Scientist: What is the target, and where is its site?

Colleague: It is a polymerase nucleotidyl transferase domain-containing protein from the Terrabacteria group. The site spans helices, strands and nearby loops, mixing exposed leucines with polar and charged residues.

Scientist: Here is the target sequence: MKRREHTLQEFADPIQEREYIRAALRKHLPELQQRYRVRALWLFGSHARGEQRRHSDIDVLVDFSETPSLLELARLQQELTRLLSKRVDLALKDTLKPNIAKRILKEAILI

And the starting design, a 66-residue minibinder: MEEKYEEDKEEFLKIMEEILENAGITSEEFRELLELVASIAKNTKVDFSWFVKQAKELYEELKKRR

Computed backbone of the complex, before any changes:
């Protein structure tokens, strides 16, 4: 048996990386909803457009069923970063300027 | 509009600095909040007025730990 390829998340194609991220988030969404009171998650930004570079941060938009504390928000961002093995920049839907929120939602991919 | 953005951002950062220096948070909480603040501070699209409100609420919550 040859030595295994150990690059578990190496993606030659940005679309393939995007689909991996979508699948990973979808798999854990029930836990995130229960633990953090997440109502909805979206992927947006360069990863949603398939334009990300290798080390681009992952932009995730979140909507909560109840307003989180800052500690809860910090924990969610850290959890998503750990889950995806790549830095996640978490955006709260209700904290975005209205015109920016509309633009983001047009490109956003609902998880 | 942009003046309010900068004022709210400065107020948010000042409150968070006070929280991070507060002896009532754990080392884990310190690291978590520091990472969040770094992420928020880089974002030019955020309405900081919400974050100011949440920071004030967190500060009041932490005072109850004494």
């Amino acid at each position: 048996m040859k030595r295994r390829e150990h690059t578990l998340q190496e993606f030659a194609d940005p679309i393939q990386e995007r689909e991996y991220i979508r699948a990973a988030l979808r798999k854990h969404l029930p836990e995130l909803q229960q633990r953090y009171r997440v109502r909805a998650l979206w992927l947006f930004g360069s990863h949603a457009r398939g334009e990300q570079r290798r080390h681009s941060d992952i932009d995730v938009l979140v909507d909560f069923s109840e307003t989180p504390s800052l500690l809860e928000l910090a924990r969610l961002q850290q959890e998503l970063t750990r889950l995806l093995s790549k830095r996640v920049d978490l955006a709260l839907k209700d904290t975005l300027k209205p015109n920016i929120a509309k633009r983001i939602l047009k490109e956003a991919i609902l998880i | 509009m942009e003046e309010k953005y900068e004022e709210d951002k400065e107020e948010f950062l000042k409150i968070m600095e006070e929280i991070l220096e507060n002896a009532g948070i754990t080392s884990e909480e310190f690291r978590e909040l520091l990472e969040l603040v770094a992420s928020i501070a880089k974002n030019t699209k955020v309405d900081f007025s919400w974050f100011v409100k949440q920071a004030k609420e967190l500060y009041e919550e932490l005072k109850k730990r004494r």

How does it sit?

Colleague: Its second and third helices meet the target around Leu70 and Leu71, with the second running on toward Asp89. All structures and outcomes here are model predictions, untested by experiment. Each mutant is compared with the baseline, the best design so far.

Scientist: How would you describe the impact of E32T with L36A on binding?

Colleague: Negligible, most likely, so the baseline stays. In the binder's second helix, Thr32 keeps Glu32's contact with target Gln78 but loses the Arg75 salt bridge. Ala36 still touches target Ala74 but cannot reach Leu70 or Leu73. Binder Ile40 now meets Leu73, which may partly compensate.

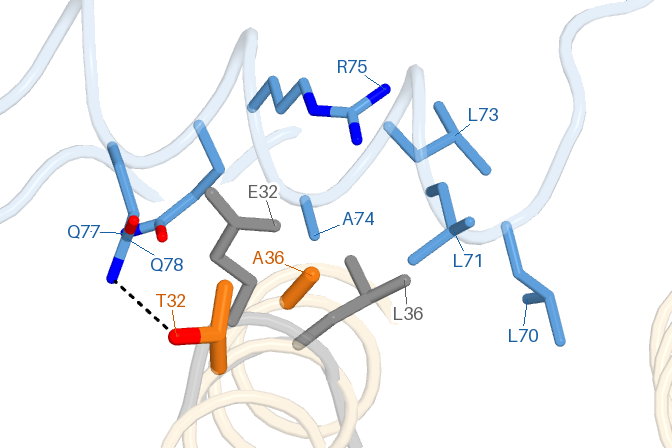
L36A and E32T near target Leu70, Leu73, Ala74, Arg75 and Gln78, with old side chains gray, new ones orange and target residues blue. Throughout, dashed lines are the polar contacts of just the one model drawn; the text counts only contacts that most of the models share.

Scientist: If the E32D and L33R mutant were built, would it beat the baseline?

Colleague: Probably not; it would fall far short, with no reliable pose. Binder Leu33 rests on target Leu70 and Leu71, an unwelcoming spot for a charge. Asp32 also has less reach toward target Arg75, so I can't separate the effects.

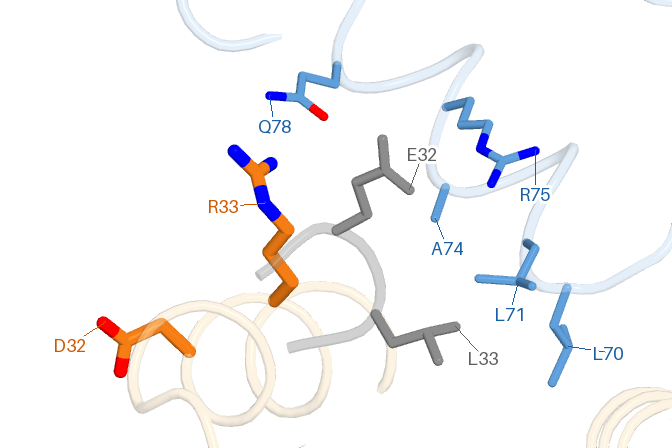
L33R and E32D laid onto the earlier pose, near target Leu70, Leu71, Arg75 and Gln78.

Scientist: What happens to binding with K42W and Q54A?

Colleague: It likely drops sharply, and the model cannot place the binder convincingly. Binder Lys42 sits near the like charge of target Arg87, but tryptophan may be too bulky a substitute. Alanine also removes the third-helix side chain, Gln54, that lies against target Leu70. Either could matter.

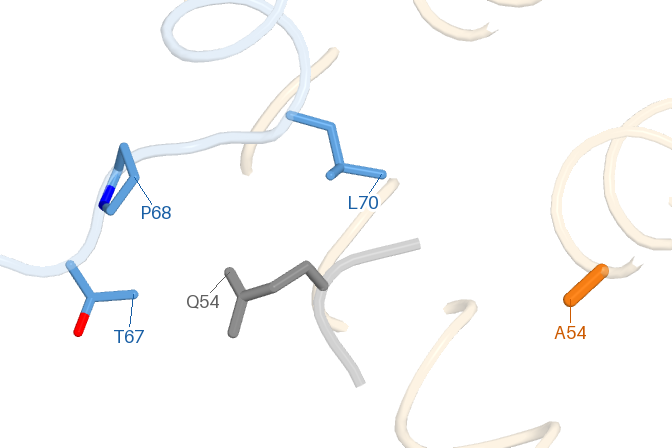
Q54A laid onto the earlier pose, near target Thr67, Pro68 and Leu70.

Scientist: What is the impact of D47N with F51Y on binding strength?

Colleague: Predicted strength decreases greatly, leaving the pose uncertain. Asp47, in a binder loop, hydrogen-bonds backbone to backbone with target Thr95, while Phe51 contacts Leu70 and Thr95. Asparagine might alter the loop, or tyrosine's hydroxyl might lack a partner.

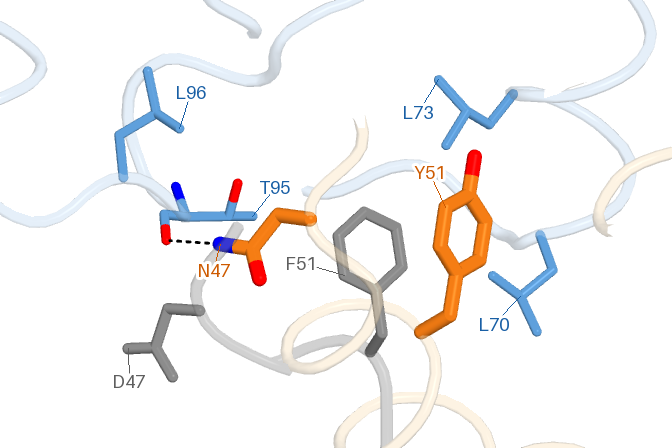
F51Y and D47N near target Leu70, Leu73, Thr95 and Leu96.

Scientist: Would you classify A55M as affinity-enhancing, affinity-reducing or neutral?

Colleague: Strongly affinity-reducing, by prediction, with no dependable docking. Ala55, in the binder's third helix, only grazes target Leu70. Methionine suits a leucine chemically, so I suspect it lacks room.

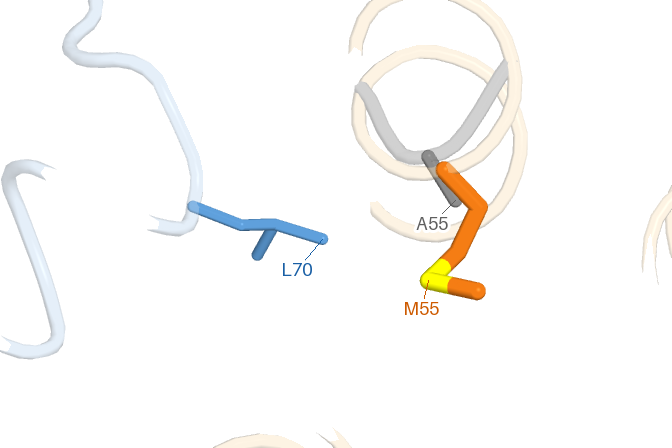
A55M beside target Leu70.

Scientist: Would you expect V46Q with L58W to help the binder engage?

Colleague: No, the pair should hinder engagement. Binder loop residue Val46 brushes target Thr95 and Lys97; glutamine adds only glancing contacts with Leu90, Ala91 and Leu92. Binder Leu58 lies against target Leu71, whereas tryptophan finds no stable contact. That loss is a plausible cause, though not isolated.

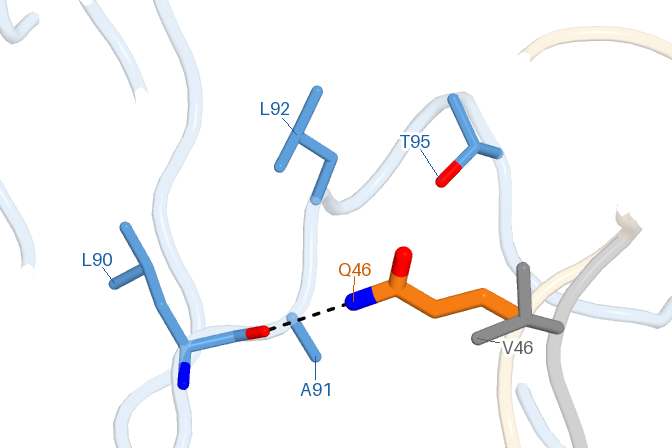
V46Q near target Leu90, Ala91, Leu92 and Thr95.

Scientist: How would you describe the effect of E35A?

Colleague: Negligible, most likely. Glu35, in the binder's second helix, only skims target Gln77, and alanine skims Gln77 and Arg87. There seems little to lose, and the baseline stands.

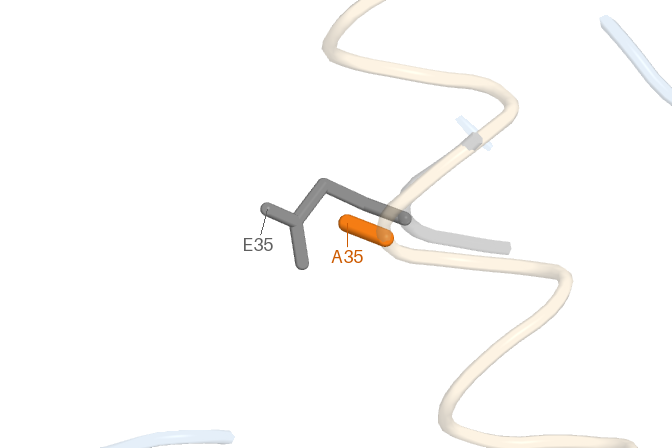
E35A, with no target residue close enough to draw.

Scientist: Assuming F12Y were built, would it outdo the baseline?

Colleague: Probably not; it would trail badly, without a trustworthy pose. Phe12, in the binder's first helix, makes only faint contact with target Leu70. The added hydroxyl might disturb the binder's own packing, but the contacts don't settle that.

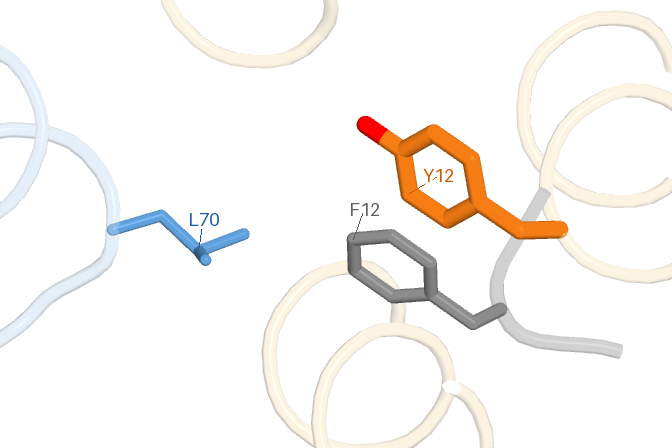
F12Y beside target Leu70.

Scientist: What happens to binding with E35K and A55K?

Colleague: It likely goes far down, and no clear pose emerges. Binder Lys35 could be repelled by target Arg87, while Lys55 puts a long, charged chain beside target Leu70. The latter fits the crowding suspected with methionine, but either swap could contribute.

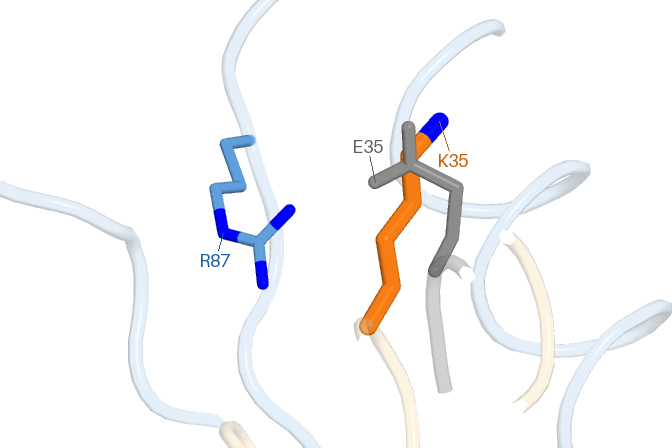
E35K near target Arg87.

Scientist: And the impact of K42Q with D47S on binding strength?

Colleague: Computed strength decreases steeply, and placement becomes unreliable. Binder Gln42 removes a positive charge near target Arg87, but Asp89 is nearby too, so that charge may be useful. Binder Ser47 might unsettle the loop's backbone bond to target Thr95. Neither is tested alone.

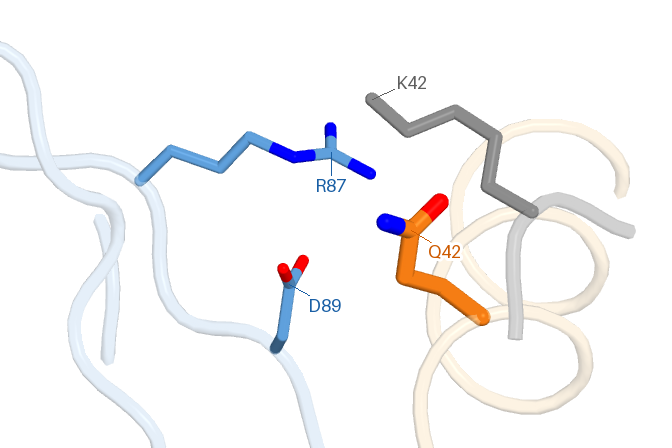
K42Q near target Arg87 and Asp89.

Scientist: How would you classify V46N for affinity?

Colleague: Affinity-enhancing in the model, so it becomes the baseline. Valine's light touch on target Thr95 and Lys97 goes, and asparagine has no consistent partner. Elsewhere, binder Leu36 gains target Gln77 and Trp50 gains Leu70, while binder Lys45 loses Ile100 and Phe51 loses Leu70. Asparagine may favor a loop shape that seats the helices better.

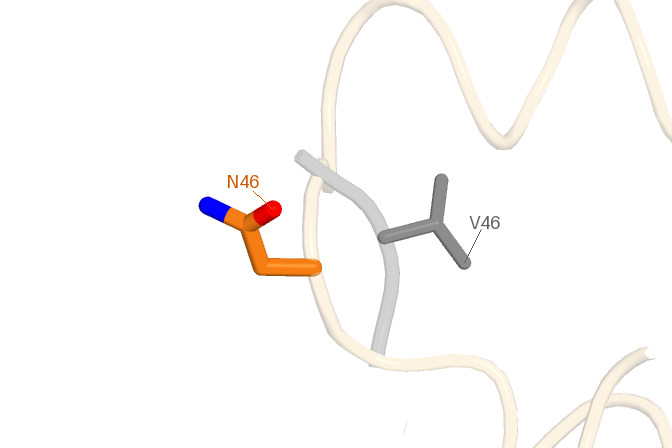
V46N, with the old binder laid onto the new pose and no target residue close enough to draw.

Scientist: Would you expect L58I to help engagement?

Colleague: No, it should hinder it severely; the pose becomes doubtful. In this baseline, binder Leu58 lightly touches target Ser69, Leu70 and Leu71. Isoleucine branches nearer the backbone and may fit the helix poorly, though such slight contacts don't explain so large a drop.

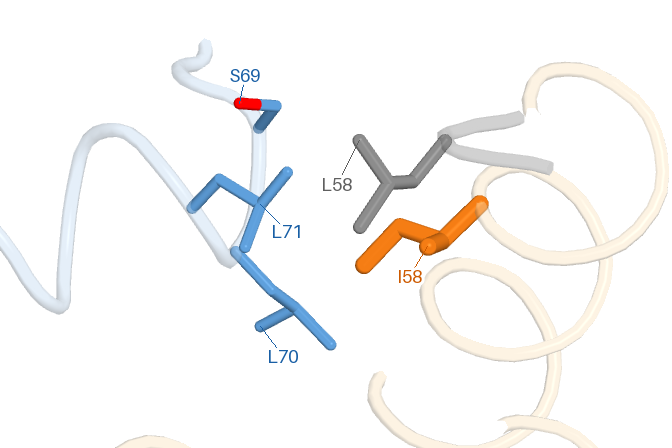
L58I near target Ser69, Leu70 and Leu71.

Scientist: How would you describe the impact of L33Y with S39L?

Colleague: Very negative, most likely, with no credible docking. Binder Leu33 nestles against target Leu70, Leu71 and Ala74, where tyrosine may be too large. Binder Ser39 touches target Asp89 and hydrogen-bonds to Gln77 and the Leu90 backbone, bonds a leucine side chain cannot make. Both swaps are suspects.

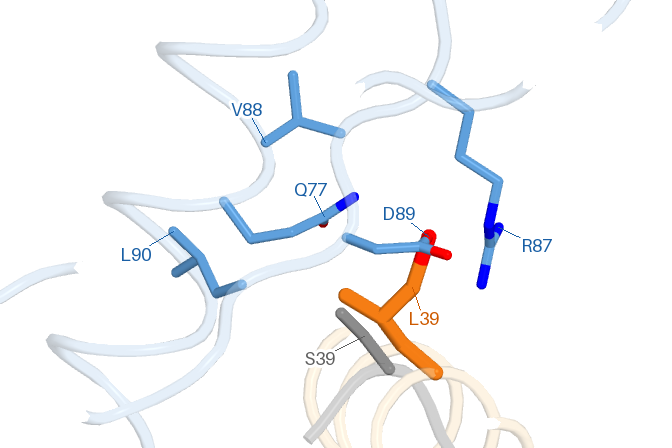
S39L near target Gln77, Asp89 and Leu90.

Scientist: If F12W were built, would it beat the baseline?

Colleague: Probably not; it would fall well short, again with no secure pose. Binder Phe12 still only grazes target Leu70. Tyrosine and tryptophan both enlarge it, which suggests a tight space within the binder.

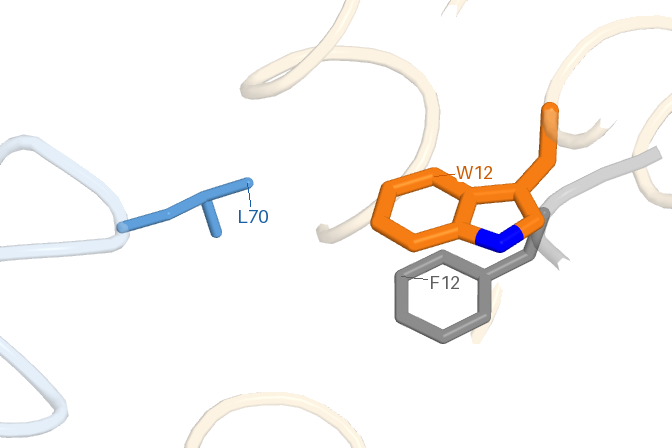
F12W beside target Leu70.

Scientist: What happens to binding with K42R?

Colleague: It likely goes down. Binder Lys42 now forms salt bridges with target Asp59 and Asp89. Arginine trades Asp59 for Asp57 and comes close to the positive Arg87. The pose shifts: binder Glu32 gains a bridge to target Arg75, among other new contacts, but Leu36 loses target Gln77, Ser39 the Leu90 backbone, and Ile40 Leu92. Shape seems to matter alongside charge.

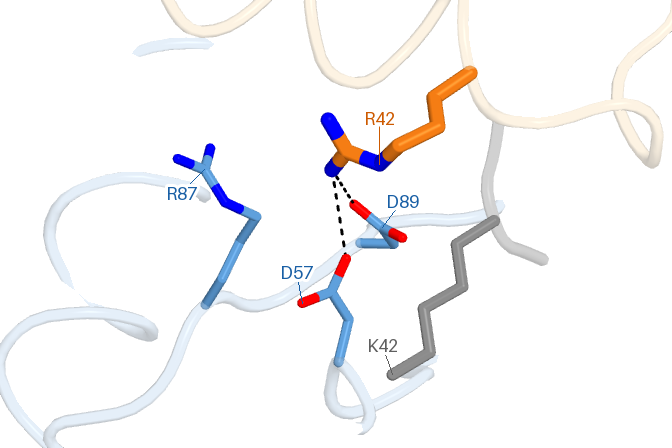
K42R near target Asp57, Arg87 and Asp89, with the old binder laid onto the new pose.

Scientist: What is the impact of E32D with N43R on binding strength?

Colleague: Predicted strength increases, and both swaps join the baseline. Binder Asp32 touches target Gln78 just as glutamate does. Further along that helix, Arg43 keeps asparagine's contact with target Leu96, adds Phe44, and forms salt bridges with Asp59 and Asp89. Binder Ser39 trades its bond to the Leu90 backbone for one to Asp89. Arginine's reach and charge plausibly explain the gain, though it isn't isolated. Asp32 being tolerated here also casts suspicion on L33R in the earlier pair.

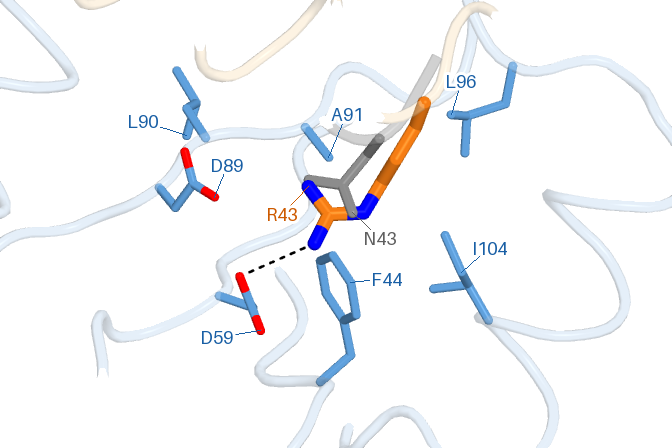
N43R near target Phe44, Asp59, Asp89 and Leu96.

Scientist: Is E60R with R66Q affinity-enhancing, affinity-reducing or neutral?

Colleague: Affinity-enhancing, as modelled, so both are carried forward. Binder position 60 is in the third helix and 66 is at the tail. Neither holds a lasting target contact before or after, so the contacts don't explain it.

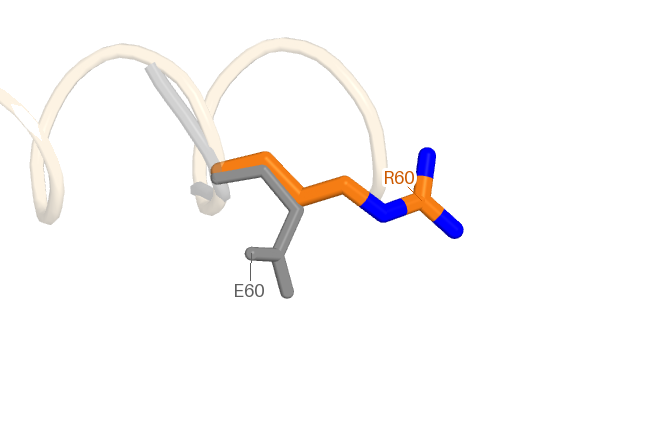
E60R, with no target residue close enough to draw.

Scientist: Would you expect E35S to help engagement?

Colleague: No, predicted engagement seems unaffected, and the baseline stays. Binder Glu35 now hydrogen-bonds to target Gln78, and serine bonds to Gln77 instead, apparently an even trade.

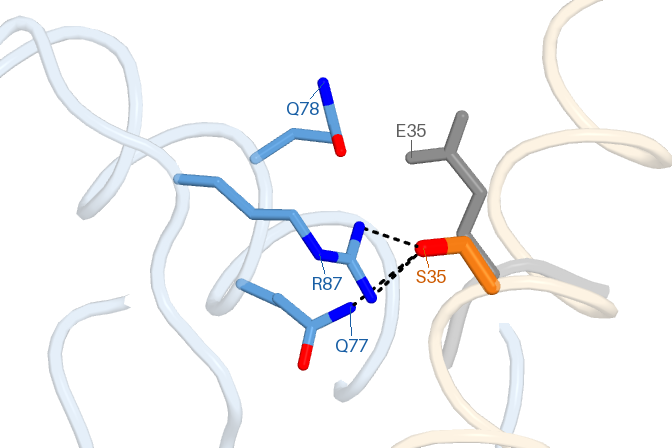
E35S near target Gln77, Gln78 and Arg87.

Scientist: Which design is best overall?

Colleague: The one carrying V46N, E32D, N43R, E60R and R66Q. It is predicted to be far better than the start, with a confidently modelled interface: MEEKYEEDKEEFLKIMEEILENAGITSEEFRDLLELVASIAKRTKNDFSWFVKQAKELYRELKKRQ

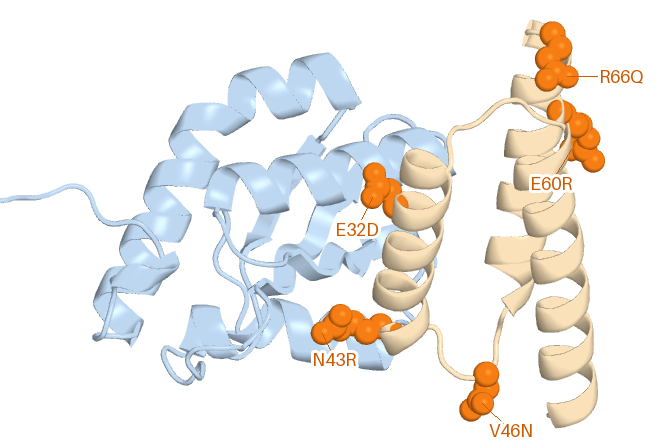
The final complex, with the target pale blue, the binder pale orange and side chains that differ from the start as orange spheres.

Scientist: So what does this target want from a binder?

Colleague: The predictions favor nonpolar cover for target Leu70, Leu71, Leu73 and Leu92, supplied by binder Leu33, Leu36, Ile40, Trp50 and Leu58, with Gln54 alongside. Around that, they favor matched polar partners: binder Glu29 for target Arg75, a small hydrogen-bonding Ser39 for Gln77 and Asp89, Lys42 for Asp89, and Arg43 for Asp59, its long chain lying against Phe44 and Leu96.

Away from direct contact, they favor asparagine over valine at binder position 46. Positions 32 and 35 have some latitude, and even Ala36 is tolerated alongside Thr32. They disfavor enlarging Phe12 or Ala55, isoleucine at 58 and arginine at 42, and, less certainly because the swaps come paired, charge or bulk at 33, leucine at 39 and changes to Asp47 or Phe51.